Designing a minibinder for an HPt domain from Prosthecomicrobium hirschii

A phenylalanine near the start of the target's chain offers an aromatic ring for a binder to gather around. It belongs to a mostly helical site on the HPt domain-containing protein of Prosthecomicrobium hirschii, approached here by a helical minibinder of 82 residues. Every structure and outcome below is computed, and none is a laboratory measurement.

Target sequence: MAGGSAFEDRMRQLRGRFVERSRTDAEEVRAIRCHLKAGEPVSPEVLTHLFKTVHALAGAAGLFGFETVSEAALQVERILRAGETSAAEIAPSLAELGARLDEVVEAR

Starting binder: MAVDFNFFDALSRKERRELRKLMEEMLELAEEIFDGDEEAARQLREVIEKALRIAEQLPKSQAREFRRKLNEFLRPIARFAR

Predicted complex (target, then binder):
Amino acid sequence: MAGGSAFEDRMRQLRGRFVERSRTDAEEVRAIRCHLKAGEPVSPEVLTHLFKTVHALAGAAGLFGFETVSEAALQVERILRAGETSAAEIAPSLAELGARLDEVVEAR
Amino acid sequence: MAVDFNFFDALSRKERRELRKLMEEMLELAEEIFDGDEEAARQLREVIEKALRIAEQLPKSQAREFRRKLNEFLRPIARFAR
Repeated sequence: MAGGSAFEDRMRQLRGRFVERSRTDAEEVRAIRCHLKAGEPVSPEVLTHLFKTVHALAGAAGLFGFETVSEAALQVERILRAGETSAAEIAPSLAELGARLDEVVEAR
Repeated sequence: MAVDFNFFDALSRKERRELRKLMEEMLELAEEIFDGDEEAARQLREVIEKALRIAEQLPKSQAREFRRKLNEFLRPIARFAR
């Protein structure tokens, strides 16, 4: 009489992988925020990686019920799609995303 | 009455086979969503809806628990329609 199905076990594993990815994503966001605060330019390659990160994060967070992470990621994605990459345009949304990711990592 | 994802005994053989196939497809689509596949999110919504329709053949309490467990792991995906 196993307590869970193979489906539940695999879904729980995927949720755990999301939490671990959130730690890595939080580090990326923090690094970019540090560059913005220093007035340093952020390379196109870094912004391209950020776009991929937030696109995937919005999907995965929504899947596992972390709606505030998903919403924050979508806002960053929207700004990047519009080509608005100045510190004034992206820093507030990136700060919000970082805070939401920190909550996921710390909730355990 | 204890309820888990092994309710399949209450379904016909055909329904059981179809539901198992849909459940496996959900897992595959969840992996693709991790990789950022926007179409996988839309497809996952469709697959979930099909599974829920089959689960309605279960006794009421079991169908309700199946729906509850799916929502626990597969929350709304509406944001994926971009």

At the outset, the binder's Phe5, Met23, Met26 and Leu27 surround that ring, the target's Phe7. Further along, binder Phe34 lies against target Arg17, Phe18 and Arg21. All edits are to the binder. Each mutant is made from the current lead and compared with it, beginning with the starting design.

Q: Is the mutant with F5W, A30I and P76S predicted to be better, worse or tied?

A: Far better. In helix 1, Trp5 keeps the old contact with the target's Phe7 and adds hydrogen bonds to the target's Gly4 backbone and Glu8. In helix 2, Ile30 settles against target Met11 and Leu63, where alanine hardly reached the surface. In helix 4, Ser76 hydrogen-bonds to the target's Gly62 backbone, which proline cannot do. Added nonpolar bulk and new hydrogen bonds may both help, though no edit is tested alone. All three carry forward in the new lead.

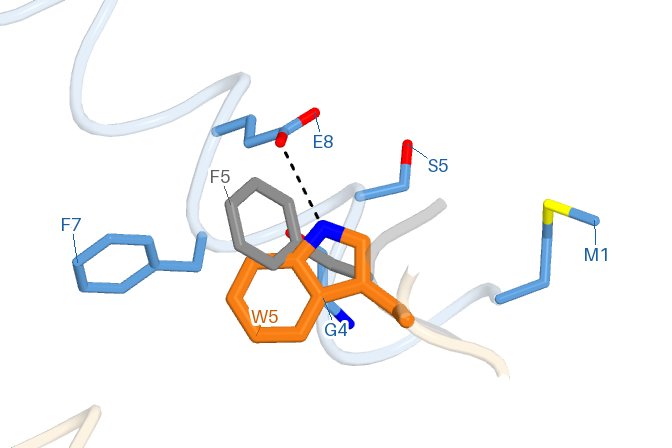
The binder's F5W edit near target Gly4, Phe7 and Glu8, with the old side chain gray, the new one orange and target residues blue. The close-ups each come from a single predicted structure, whose polar contacts are dashed; a bond that most other predictions lack is treated as absent in the text.

Q: Do M26Y and F73V damage predicted binding?

A: They don't; it is stable. Tyr26 in helix 2 reaches the target's Phe7 and Met11, where methionine only grazed Phe7. Val73 in helix 4 gives up phenylalanine's contact with target Met11 and only skims Leu63. A gain and a loss may cancel, or neither may matter much. The current lead stays.

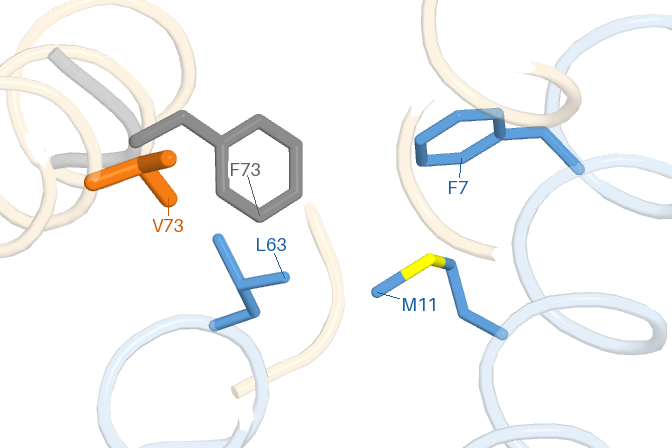
The binder's F73V edit beside target Phe7, Met11 and Leu63.

Q: Would L27F and F34L be expected to disrupt binding?

A: Yes, the mutant is worse, and it is set aside. Both edits lie in helix 2. Phe27 meets the same target residues as leucine: Phe7, Arg10 and Met11. Leu34 gains target Leu14 and loses side-chain contact with Arg21, keeping the backbone hydrogen bond to it. Elsewhere, binder Trp5 lets go of target Glu8, and binder Ile30 of target Met11. The bulkier ring at 27 may unsettle its neighbours, but either edit could be responsible.

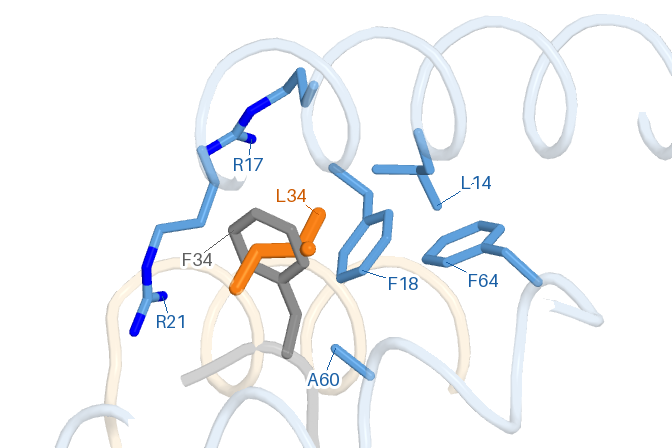
The binder's F34L edit among target Leu14, Arg17, Phe18 and Arg21.

Q: Does the binder bind better in the model with W5N and R79V?

A: No, far worse. Small, polar Asn5 holds none of tryptophan's contacts with the target's Gly4, Phe7 and Glu8. In helix 4, Val79 cannot replace arginine's salt bridge to target Glu67 and merely brushes Leu74. Both losses plausibly count, in unknown shares. Neither edit is kept.

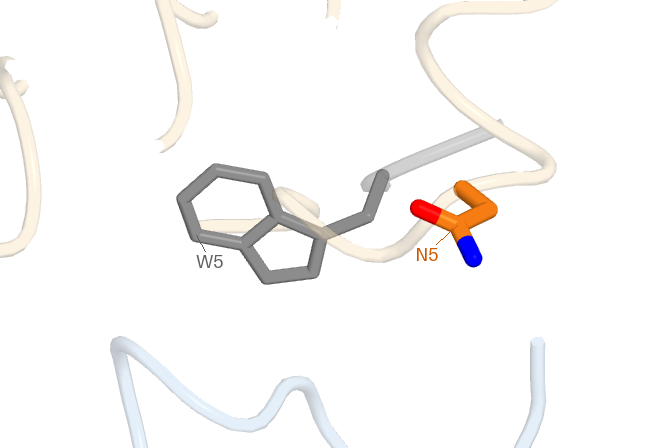
The binder's W5N edit, with the old binder laid onto the new pose and no target residue near enough to draw.

Q: Does I33T impair predicted binding?

A: Yes, it does. Ile33 in helix 2 rests on the target's Gly59 and Leu63, while threonine makes no lasting contact. Glycine leaves room for a nonpolar side chain to lie close to the target's helix, and threonine is probably too short and polar to use it. Isoleucine stays.

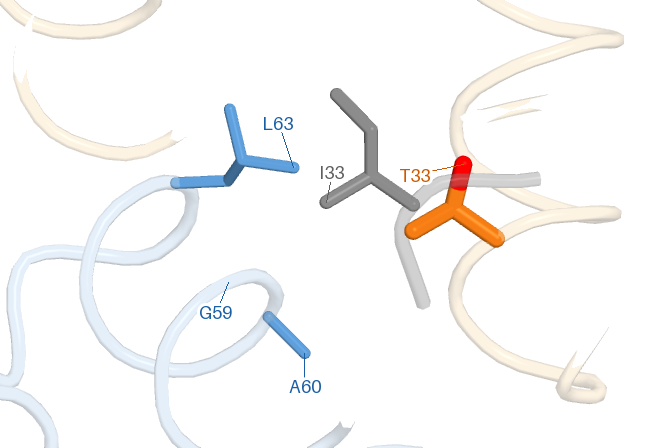
The binder's I33T edit opposite target Gly59, Ala60 and Leu63.

Q: Where does the prediction place L27F with E38Q and R82K: better, worse or tied?

A: Far worse. Phe27 adds the target's Leu14 to leucine's contacts, but binder Ile30 again loses target Met11. Gln38 in helix 3 stays against target His55 and gains a hydrogen bond to its backbone. The last residue stays clear of the target as arginine or lysine. Crowding by Phe27 would fit both mutants that carry it, though it is never tested alone. The current lead is unchanged.

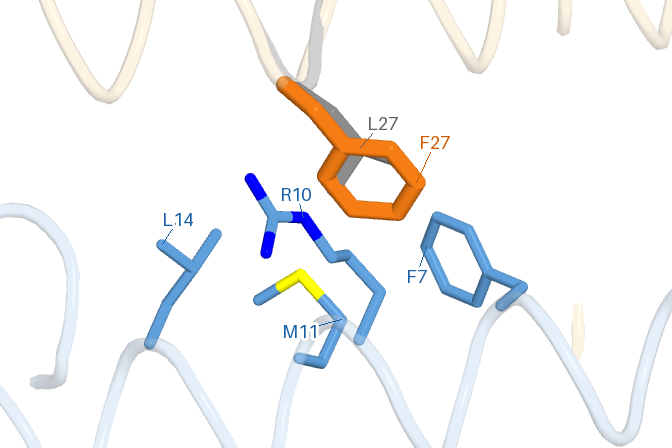
The binder's L27F edit near target Phe7, Arg10, Met11 and Leu14.

Q: Do L27E, E31Q and F73Y damage binding in the model?

A: They do, severely, and all are dropped. Glu27 forms a salt bridge with the target's Arg10 but abandons leucine's contacts with Phe7 and Met11. Neutral Gln31 in helix 2 loses glutamate's bridge to that arginine and most of its touch on target Leu14. Tyr73 keeps phenylalanine's contacts. The likely lesson is that a relocated salt bridge does not pay for lost nonpolar cover.

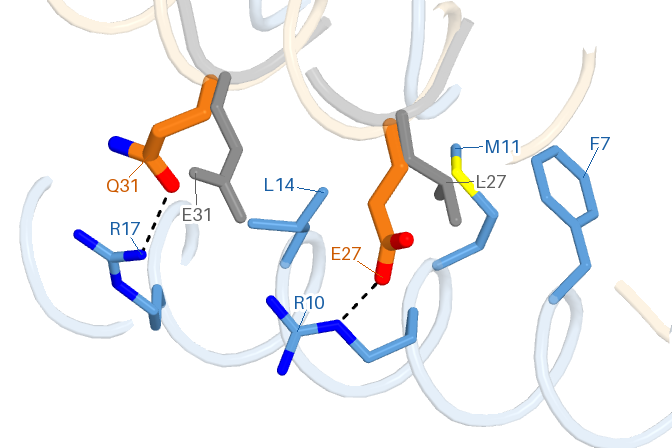
The binder's L27E and E31Q edits facing target Phe7, Arg10, Met11, Leu14 and Arg17.

Q: Would E31V disrupt predicted binding?

A: Yes, badly. Binder Glu31 pairs its charge with the target's Arg10 and lays its side chain along Leu14. With valine, the model cannot place the binder reliably, so new contacts cannot be read. Valine lacks the charge and is less suited to a helix. Together with the Gln31 mutant, this suggests that the acid matters, and it stays.

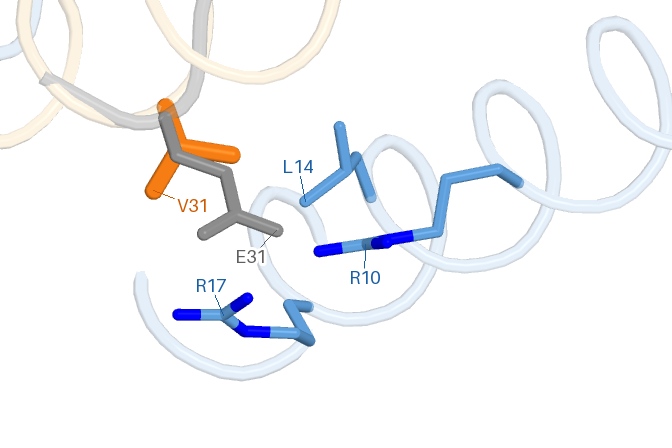
The binder's E31V edit, laid onto the earlier design's pose, near target Arg10, Leu14 and Arg17.

Q: Is the binder expected to bind better with F34I?

A: Yes, better. Phe34 lies against the target's Arg17, Phe18 and Arg21. Ile34 instead meets Leu14 and Phe64, keeping the backbone hydrogen bond to Arg21. Binder Ile30 now also reaches target Phe64, and binder Ile33 reaches target Ala60. A compact side chain seems to let helix 2 fit this nonpolar patch more snugly. Leucine came paired with L27F, so its own merit is unknown. F34I joins the current lead.

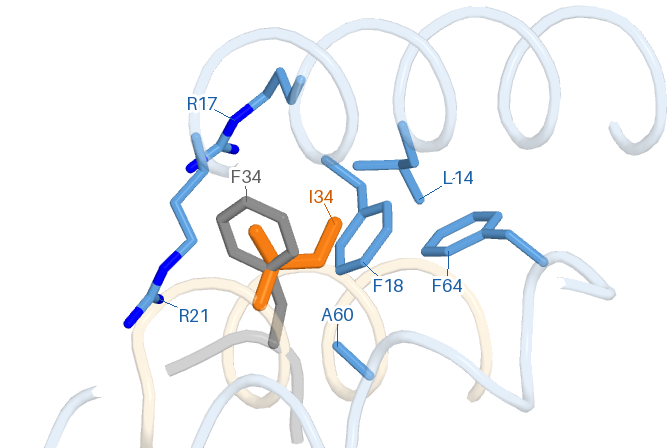
The binder's F34I edit among target Leu14, Arg17, Phe18, Arg21 and Phe64.

Q: Do M23D and E38D impair modelled binding?

A: Yes, binding is impaired. Asp23 in helix 2 still touches the target's Phe7, but sets a charge where methionine offered a nonpolar surface. Binder Trp5 loses target Gly4, Phe7 and its hydrogen bond to Glu8. Asp38 stays beside target His55 and adds a hydrogen bond. Disturbance around Phe7 seems the likelier cause, and neither edit is adopted.

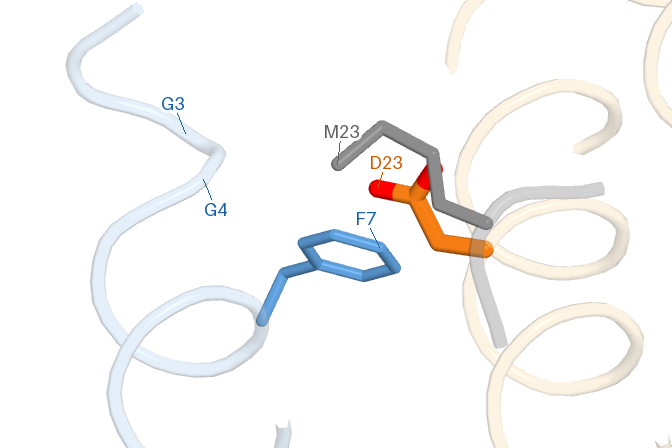
The binder's M23D edit next to target Gly3, Gly4 and Phe7.

Q: Is the mutant with F8L and F80A computed to be better, worse or tied?

A: Better. In helix 1, Leu8 just brushes the target's Gly4, where phenylalanine had no lasting contact. In helix 4, Ala80 gives up the ring's contacts with target His55, Ala58 and Gly59, leaving only a faint touch on the surface. The contacts do not explain the gain, and neither edit can claim it alone. Both enter the current lead.

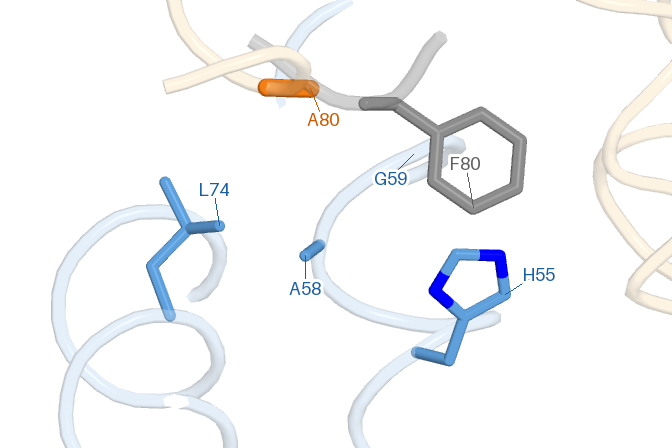
The binder's F80A edit opposite target His55, Ala58, Gly59 and Leu74.

Q: Do D9F and M23V damage predicted binding?

A: They do, heavily. Phe9 in helix 1 finds the target's Met1, where aspartate had no steady partner. Val23 still touches target Phe7, but binder Trp5 loses its hold on target Glu8. As with Asp23, a shorter replacement for methionine coincides with a looser Trp5, hinting that Met23 supports this corner, though Phe9 may also interfere. The current lead stands.

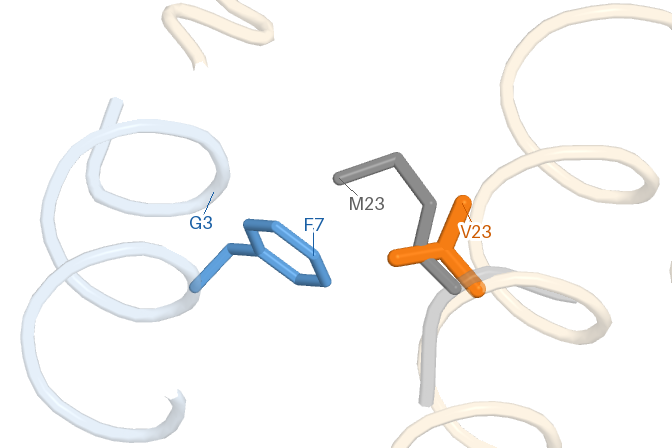
The binder's M23V edit near target Gly3 and Phe7.

Q: Would L44F be expected to disrupt binding?

A: Yes, severely. Either side chain at this helix 3 position touches the target's Leu63, but with phenylalanine the binder's pose shifts. Binder Trp5 loses target Gly4, Phe7 and its hydrogen bond to Glu8. The ring is probably too large for the space, so one edit disturbs contacts well beyond its own. Leucine stays.

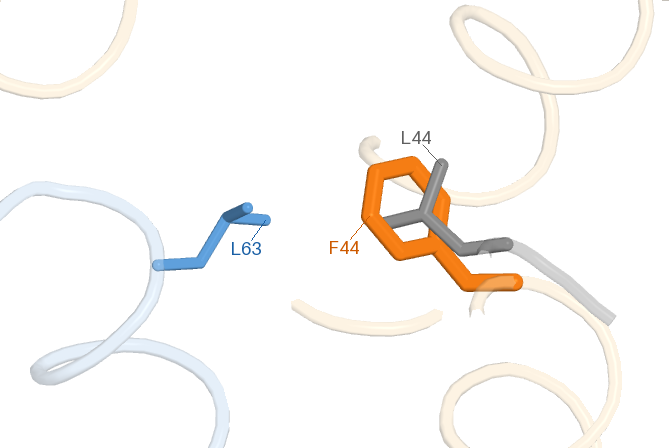
The binder's L44F edit beside target Leu63.

Q: Does the binder bind better in the model with F73M?

A: No, about the same. Met73 keeps phenylalanine's contact with the target's Leu63 but loses Met11, and binder Ser76 loses a hydrogen bond to target Glu67. As the Val73 mutant also tied, an aromatic ring appears optional here. The current lead keeps Phe73.

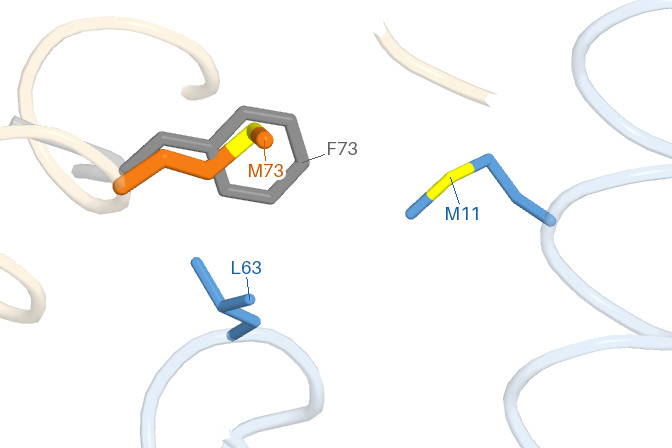
The binder's F73M edit near target Met11 and Leu63.

Q: Do E38D, A41R and R79K impair predicted binding?

A: No; it is left intact. Asp38 again hydrogen-bonds to the target's His55, and Arg41 in helix 3 reaches target Gly59, which alanine did not. Lys79 preserves arginine's salt bridge to target Glu67, suggesting that either positive side chain serves. The tie also points toward M23D as the trouble in the earlier Asp38 mutant. None of these edits is carried forward.

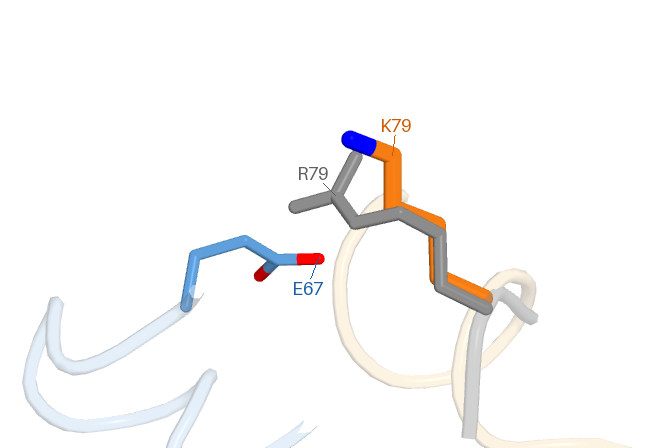
The binder's R79K edit facing target Glu67.

Q: Is the mutant with L27P, I34A and Q43K predicted to be better, worse or tied?

A: Far worse, with no dependable placement on the target. Proline tends to break helices, and here it replaces the leucine covering the target's Phe7, Arg10 and Met11. Alanine removes the bulk that Ile34 sets against target Leu14, Arg21 and Phe64. Gln43 in helix 3 had no steady contact to lose. The helix 2 edits are the natural suspects, and the mutant is discarded.

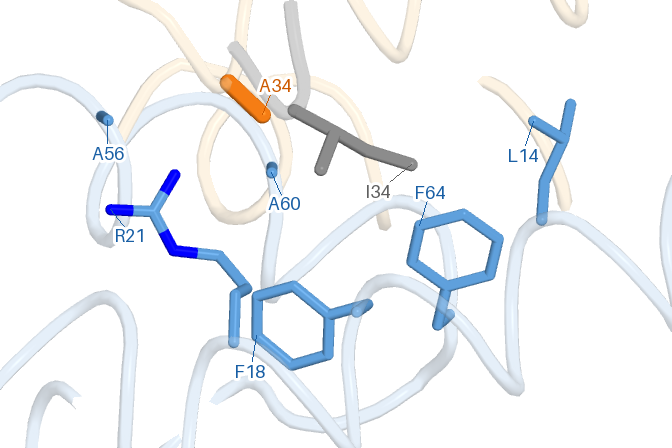
The binder's I34A edit, laid onto the earlier design's pose, near target Leu14, Phe18, Arg21 and Phe64.

The best design overall carries F5W, F8L, A30I, F34I, P76S and F80A. It is predicted to bind far better than the start, and its interface is modelled with confidence.

Final binder: MAVDWNFLDALSRKERRELRKLMEEMLELIEEIIDGDEEAARQLREVIEKALRIAEQLPKSQAREFRRKLNEFLRSIARAAR

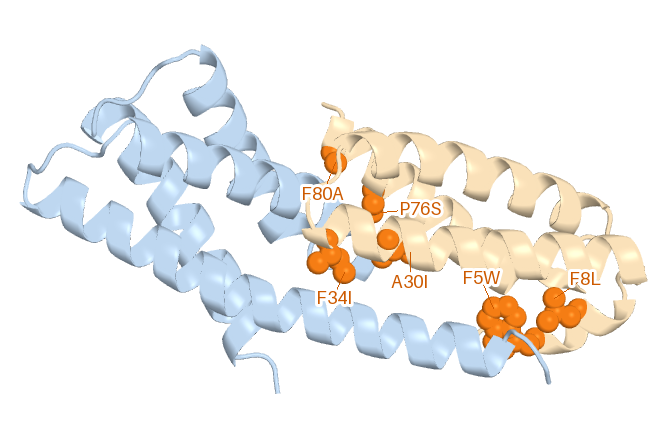
The whole final complex, with the target pale blue, the binder pale orange and side chains that differ from the start as orange spheres.

The predictions favor a binder that covers the target's nonpolar surface with closely fitted side chains. Around target Phe7, that means tryptophan at binder position 5, which also hydrogen-bonds to target Glu8, with methionine at 23 and leucine at 27. Isoleucines at 30, 33 and 34 and leucine at 44 cover the patch formed by target Met11, Leu14, Gly59, Ala60, Leu63 and Phe64.

Among the polar contacts, the predictions favor glutamate at binder position 31 for target Arg10 and Arg17, serine at 76 for target Gly62 and Glu67, and a positive charge at 79 for that same glutamate. Binder positions 38 and 73 appear more forgiving, and 80 needs no ring. The changes to avoid are extra bulk at 44 and probably 27, a small polar residue at 33 and probably 5, shorter side chains at 23, loss of the acid at 31 and, most likely, proline within helix 2.